# Editing a minibinder against a Sinomicrobium response regulator

The target was a response regulator from Sinomicrobium, possibly a single domain of it. Its site was largely helical, with adjoining loops and part of a strand, and mixed hydrophobic, polar and charged side chains.

Target sequence: MKRTFFKLAIVDDDEYSIKLFEKTVKEIKLWVGLMVFRNESELTAYLSDRQNNVPNILFLKLNLPDKNVLVYLQELRKQQRLQNTLITVYSVTASEESIEEVFVNGANIYMDQPRTYEEFKTVLEKVLKINFQYLESNLNIENFLYRI

Starting minibinder, 93 residues: MEELREILEVFKELRKKFPEEIEKDPELKKGFEEAIKVAERAIEKSKTADEEGKLRLPHILWVLMMIAKNVKEGNLKSIPPSLFKKLLKKVEQ

Backbone model:
Amino acid sequence: MKRTFFKLAIVDDDEYSIKLFEKTVKEIKLWVGLMVFRNESELTAYLSDRQNNVPNILFLKLNLPDKNVLVYLQELRKQQRLQNTLITVYSVTASEESIEEVFVNGANIYMDQPRTYEEFKTVLEKVLKINFQYLESNLNIENFLYRI
Amino acid sequence: MEELREILEVFKELRKKFPEEIEKDPELKKGFEEAIKVAERAIEKSKTADEEGKLRLPHILWVLMMIAKNVKEGNLKSIPPSLFKKLLKKVEQ
């Protein structure tokens, strides 16, 4: 049956953004479970329990109040359990310098946060497709390059 | 890792595909030089880094692969020297 149920996590403190994300995930015909964390400390507590499965895909809001996202990215990338987790950082606005810094510190994708549901759905579907292609390719460079 | 050697060769071949564009644009030329340097240093670090340093290599490979894809599709502005200079500092850590 379904043994490839993907675990998606979001870290975001804005209820409107969380609701858009939840609605979009519900409407996508994919085998995806959604976890919502309101701050980085909640995700950290979740990950510290060895019985909890790590997310396959993590969405992380750039400007969270409790910890600098670049520091948190470094902490996440030191964990071998998360080595294959694809991390998308997103924000309404970010400087080119900030975007470069998130990539350098461990983000795989930077996503401009859409302002409408339709834009959000389009962008989220694109990001999920990239994540599924990556997971299917097992980091095979030839397959990855041809599929994208 | 063998994937790092593969991506190094991809960047070298992409550099050969755009000789006029590179000649006309010093930033593009620098971007290719820095991307190749990152790949070369990552290969060396794959042999010598401690376990913490080795955990960064899959991410470095991801960044190189995504940029190579964009360059292969003709988006030459996706290869900024500033990104690779920062990435090189991370590889050296």

All structures and outcomes described here were computational predictions, and none was tested experimentally.

## 1. E6Y, I7V, M66A and E73H

In the binder, Glu6 and Ile7 of helix 1 grazed target Ile141, while Met66 and Glu73 of helix 4 made no lasting contact. The likeliest reading was a large loss in predicted affinity. The variant could not be placed reliably on the target, a result those sparse contacts did not explain.

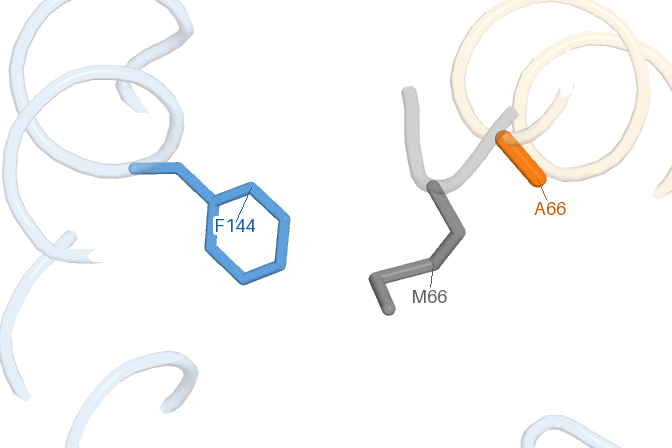
M66A overlaid on the earlier pose near target Phe144, with the old side chain gray, the new one orange and target residues blue. Each close-up shows one of several predicted models, with close polar atoms joined by dashes; a bond that most other predictions lack is treated as absent in the text.

## 2. E6K, H59K, W62K and E92L

Binder His59 hydrogen-bonded to the backbone of target Phe103. Binder Trp62 lay against target Leu86, Asn108, Tyr134 and Phe144 and bonded to the Asn108 backbone, whereas the edited glutamates made little contact. Swapped into the running best, these edits severely impaired predicted binding. No dependable pose emerged, perhaps because lysines would be costly to bury where the two rings had packed.

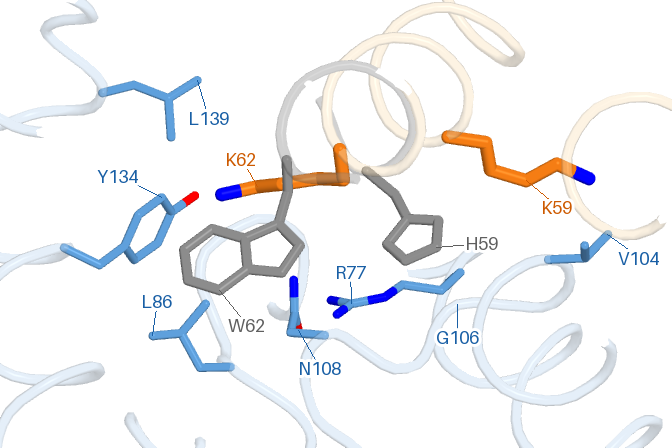
W62K and H59K overlaid on the earlier pose, with target Leu86, Gly106, Asn108 and Tyr134.

## 3. N75D and P80K

Both edits fell at binder loop positions, where Asn75 had no steady partner and Pro80 brushed target Glu100. The variant was predicted to be better able to bind, and became the running best. Lys80 formed a salt bridge with target Glu96, and binder Val10 settled against target Leu145. A positive charge beside this acidic stretch plausibly helped, although P80K was not tried alone.

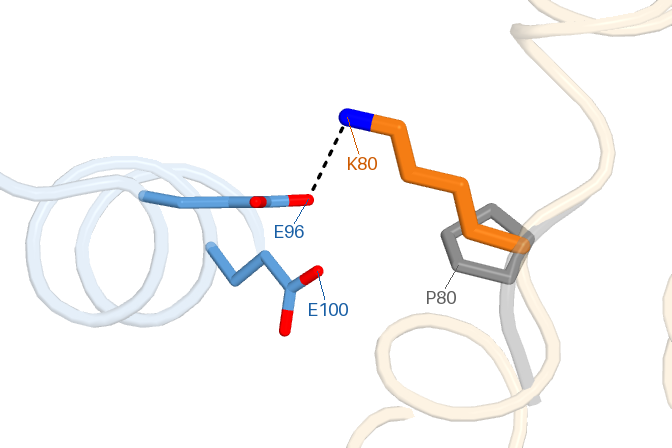
P80K with target Glu96 and Glu100.

## 4. E3D, A68R, E73I and L83I

Binder Glu3, Glu73 and Leu83 rested against target Ile141, Ile148 and Glu100 respectively, and binder Ala68 just reached target Leu145. The prediction pointed to a steep fall in affinity, with no credible placement of the binder. Arginine may have been too bulky and polar beside Leu145, but any of the edits could have contributed.

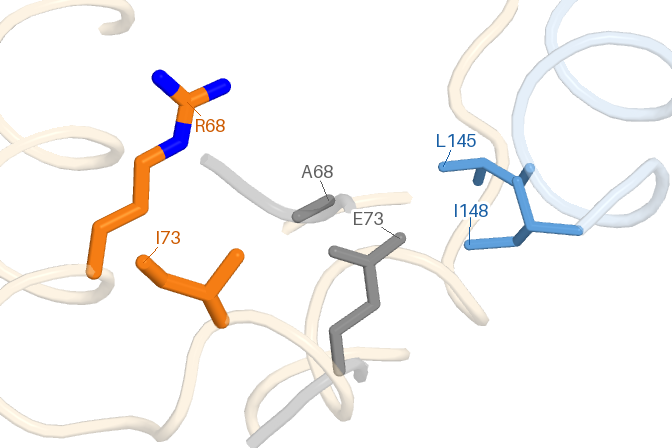
A68R and E73I overlaid on the earlier pose, with target Leu145 and Ile148.

## 5. E52Y, L55S, W62Q and K86Y

Binder Glu52 and Leu55 met target Lys78, by a salt bridge and by packing respectively. Binder Trp62 occupied its largely hydrophobic patch, and binder Lys86 paired with target Glu97 and Glu100. Introduced into the running best, the edits greatly weakened modelled binding and left the pose uncertain. Losing complementary charges and nonpolar bulk together was the probable cause.

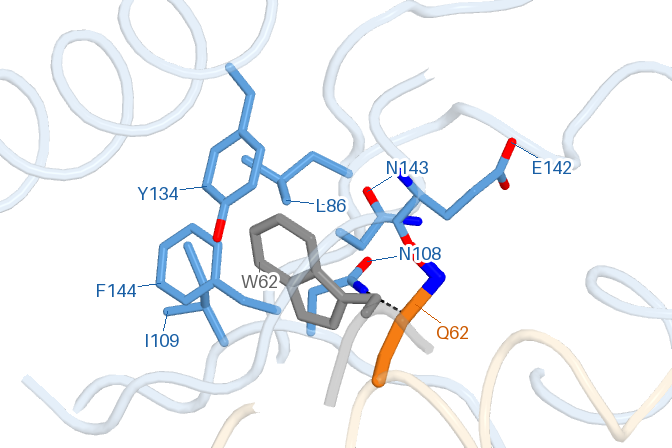
W62Q with target Leu86, Asn108, Tyr134 and Phe144.

## 6. P58K and E92D

Pro58, in binder helix 4, lightly touched target Gln83, while Glu92, in helix 5, had no regular contact. This variant was expected to bind better, and both edits were carried forward. Lys58 hydrogen-bonded to target Asn84 and lay against target Leu139, though binder Trp62 lost touch with target Ile130. The longer reach of lysine may have helped, as may removing a proline, which lacks the amide hydrogen used in helical bonding. The share of E92D was unresolved.

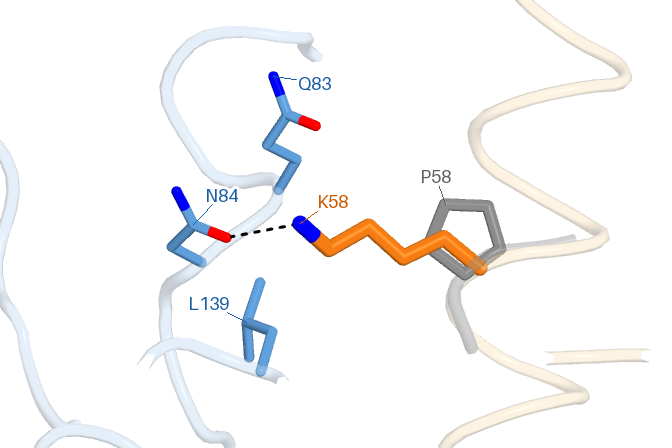
P58K with target Gln83, Asn84 and Leu139.

## 7. K80I and K90L

Binder Lys80 paired with target Glu96, and Lys90, in binder helix 5, leaned on target Val104 and hydrogen-bonded to Asn105. The computed outcome was a large loss in affinity, without a trustworthy pose. Neither replacement could form a salt bridge or side-chain hydrogen bond, suggesting that at least one of those links mattered.

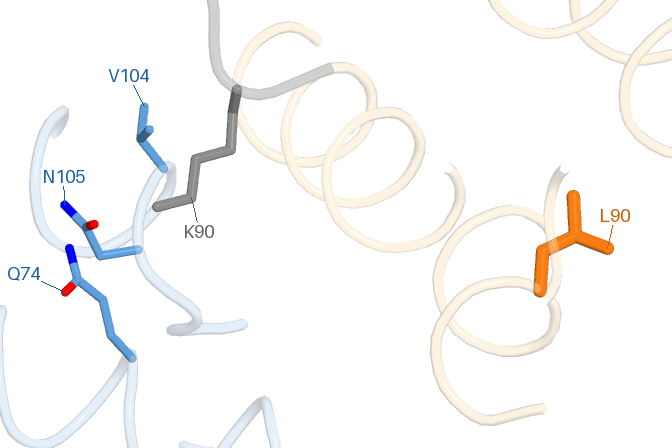
K90L overlaid on the earlier pose, with target Gln74, Val104 and Asn105.

## 8. L55Q and K69E

On binder helix 4, Leu55 lay across target Lys78, Gln80 and Gln83, and Lys69 met target Phe144. Placed in the running best, the pair impaired predicted binding. Gln55 kept only Gln83, Glu69 shifted to target Leu145, and binder Glu52 stopped packing against Lys78. Leucine probably suited the nonpolar stem of Lys78 better than glutamine, though the charge reversal could also have hurt.

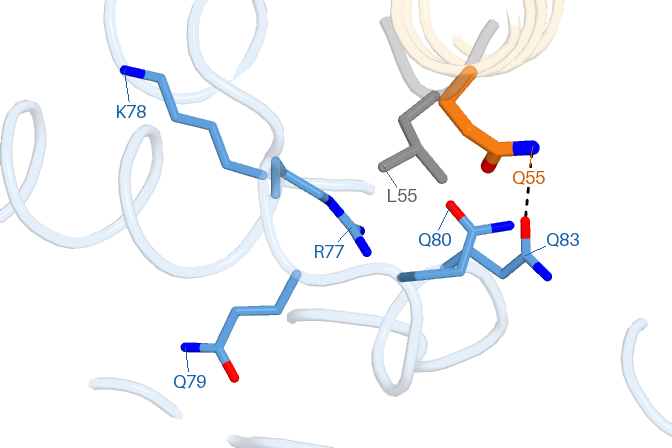
L55Q with target Lys78, Gln80 and Gln83.

## 9. I43V, N70D, E73K and F84L

Binder Ile43 (helix 3), Asn70 and Glu73 (helix 4) and Phe84 (helix 5) all lacked persistent target contacts at this stage. The variant was predicted to hold the target better, and became the running best. Of the new residues, only Lys73 reached the target, skimming Ile148. Elsewhere, binder Glu3 and Trp62 regained packing with target Ile141 and Ile130 respectively. The helices may have settled differently, but the contacts singled out no edit.

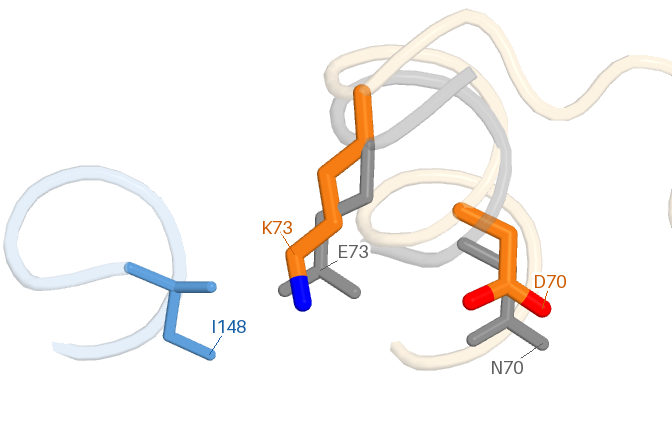
N70D and E73K with target Ile148.

## 10. E51G, K69E, S82I and L87T

Binder Glu51 grazed target Gln80, and binder Lys69 lay against target Phe144 and Ile148. On binder helix 5, Ser82 hydrogen-bonded to target Glu100 and Leu87 covered target Val104. The reading here was a sharp drop in predicted affinity, and the binder found no settled position. Plausible causes included the lost hydroxyl, reduced nonpolar packing and a helix-loosening glycine.

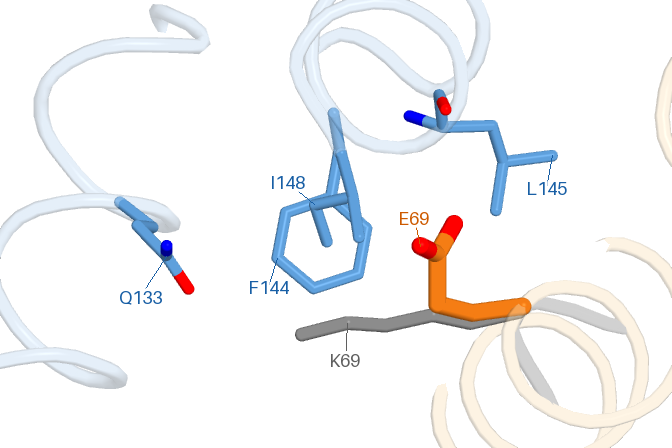
K69E overlaid on the earlier pose, with target Phe144, Leu145 and Ile148.

## 11. E3R and S82A

Binder Glu3 sat against target Ile141, and binder Ser82 bonded to target Glu100. Substituted into the running best, the edits reduced modelled binding. Arg3 still met Ile141, but Ala82 scarcely reached Glu100. Binder Ile7, Val10 and Trp62 lost packing with target Ile141, Leu145 and Ile130 respectively, while binder Lys86 gained a salt bridge to target Glu101. The missing hydrogen bond and looser packing probably outweighed that gain.

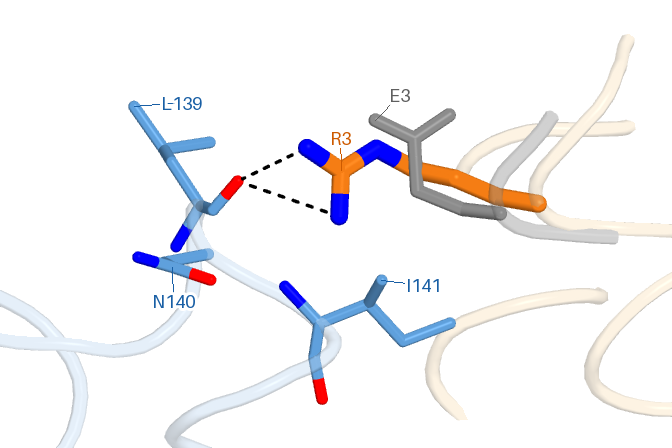
E3R with target Leu139, Asn140 and Ile141.

## 12. E52D, L55F, M65L and L83V

Binder Glu52 and Leu55 both engaged target Lys78, binder Met65 touched target Ile141 and Phe144, and binder Leu83 met target Glu100. The variant was expected to be far less able to bind. Asp52 lost steady contact, and Phe55 retained only target Gln83. Leu65 and Val83 kept their partners, the former adding target Leu139, while binder Lys86 exchanged target Glu97 for Glu101. Release of Lys78 was a likely cause, with aspartate perhaps too short and phenylalanine poorly shaped.

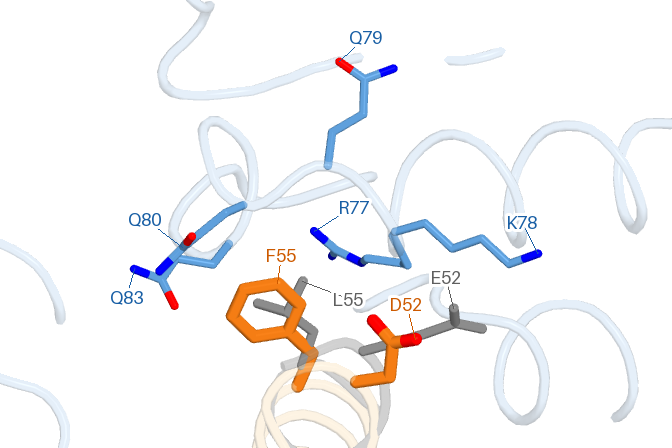
L55F and E52D with target Lys78, Gln80 and Gln83.

## 13. V10L, H59K, W62K and S82D

In the binder, Val10 touched target Leu145, His59 bonded to the target backbone at Phe103 and Gly106, Trp62 nestled among target Leu86, Asn108, Ile130 and Tyr134, and Ser82 bonded to target Glu100. The prediction indicated a large loss in affinity, with no reliable pose. The echo of trial 2 cast suspicion on the shared lysine edits, although Asp82 might also have repelled Glu100.

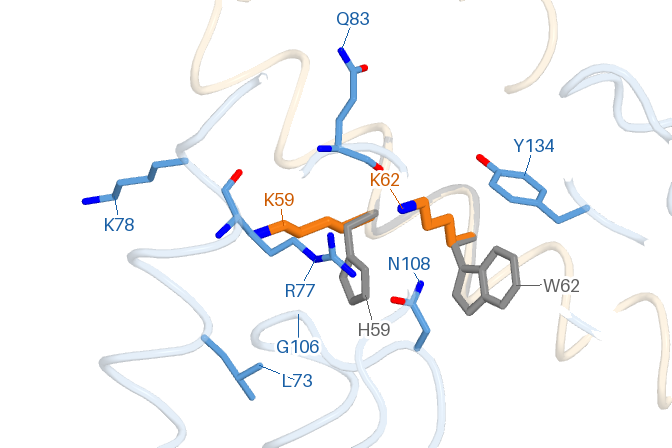
W62K and H59K overlaid on the earlier pose, with target Arg77, Gly106, Asn108 and Tyr134.

## 14. V10I and E51V

Binder Val10 rested on target Leu145, and binder Glu51 brushed target Gln80. Swapped into the running best, the pair left predicted binding about the same and was not kept. Ile10 and Val51 only grazed those partners, while binder His59 gained a hydrogen bond to the backbone of target Ala107. Both positions seemed peripheral enough to tolerate these replacements.

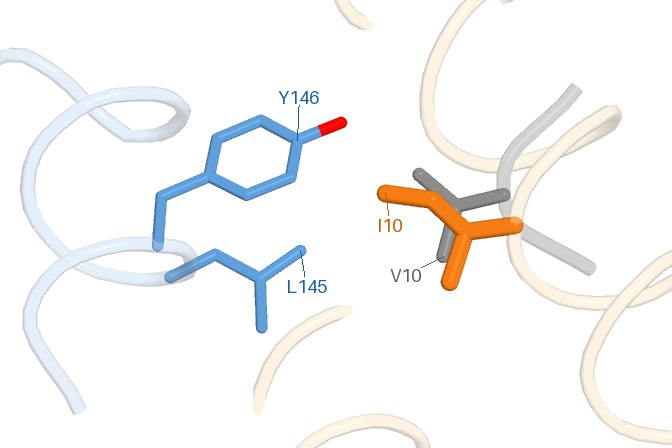
V10I with target Leu145 and Tyr146.

## 15. E3K and E51Q

Binder Glu3 lay against target Ile141, and binder Glu51 again just reached target Gln80. The variant was predicted to be about as able to bind, so the running best stood. Lys3 kept Ile141 and Gln51 hydrogen-bonded to Gln80. However, the binder lost Ile7 packing, the Glu52 salt bridge and the Trp62 hydrogen bond, so gains and losses may have cancelled.

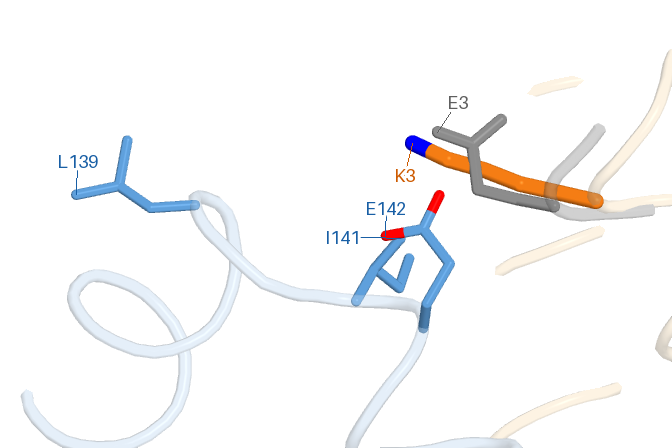
E3K with target Leu139, Ile141 and Glu142.

## The overall best and what the target favored

The overall best came from trial 9 and carried I43V, P58K, N70D, E73K, N75D, P80K, F84L and E92D. It was predicted to bind far better than the start, through a confidently modelled interface.

Final sequence: MEELREILEVFKELRKKFPEEIEKDPELKKGFEEAIKVAERAVEKSKTADEEGKLRLKHILWVLMMIAKDVKKGDLKSIKPSLLKKLLKKVDQ

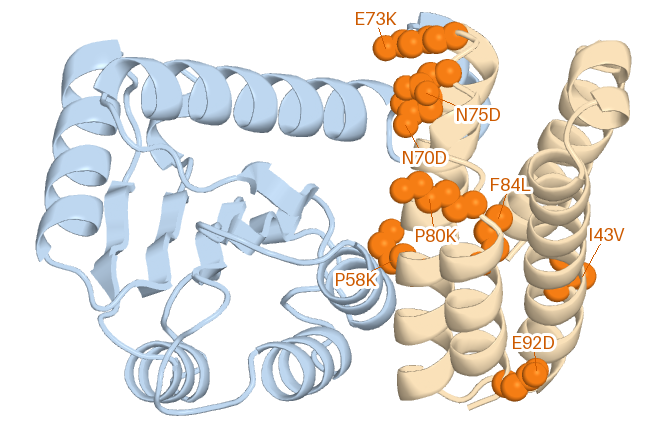
The final complex, with the target pale blue, the binder pale orange and side chains that differ from the start as orange spheres.

The predictions favored an interface centred on binder helix 4, with a large aromatic at 62 against the target's hydrophobic patch and a histidine at 59 bonding to its backbone. Glutamate at 52 and leucine at 55 held target Lys78, while lysine at 58 finally reached target Gln83 and Tyr134. Binder Met65, Ala68, Lys69 and helix 1 covered the target's nonpolar Ile141, Phe144 and Leu145.

Along the target's acidic helix, the predictions favored binder lysines at 80 and 86 and a small hydrogen-bond donor at 82, with Leu87 and Lys90 over target Val104. They disfavored variants that replaced the central rings with lysine, released target Lys78, put an acid at binder position 69 or stripped the polar contacts from helix 5. Because edits always came in groups, each positional preference remained an inference.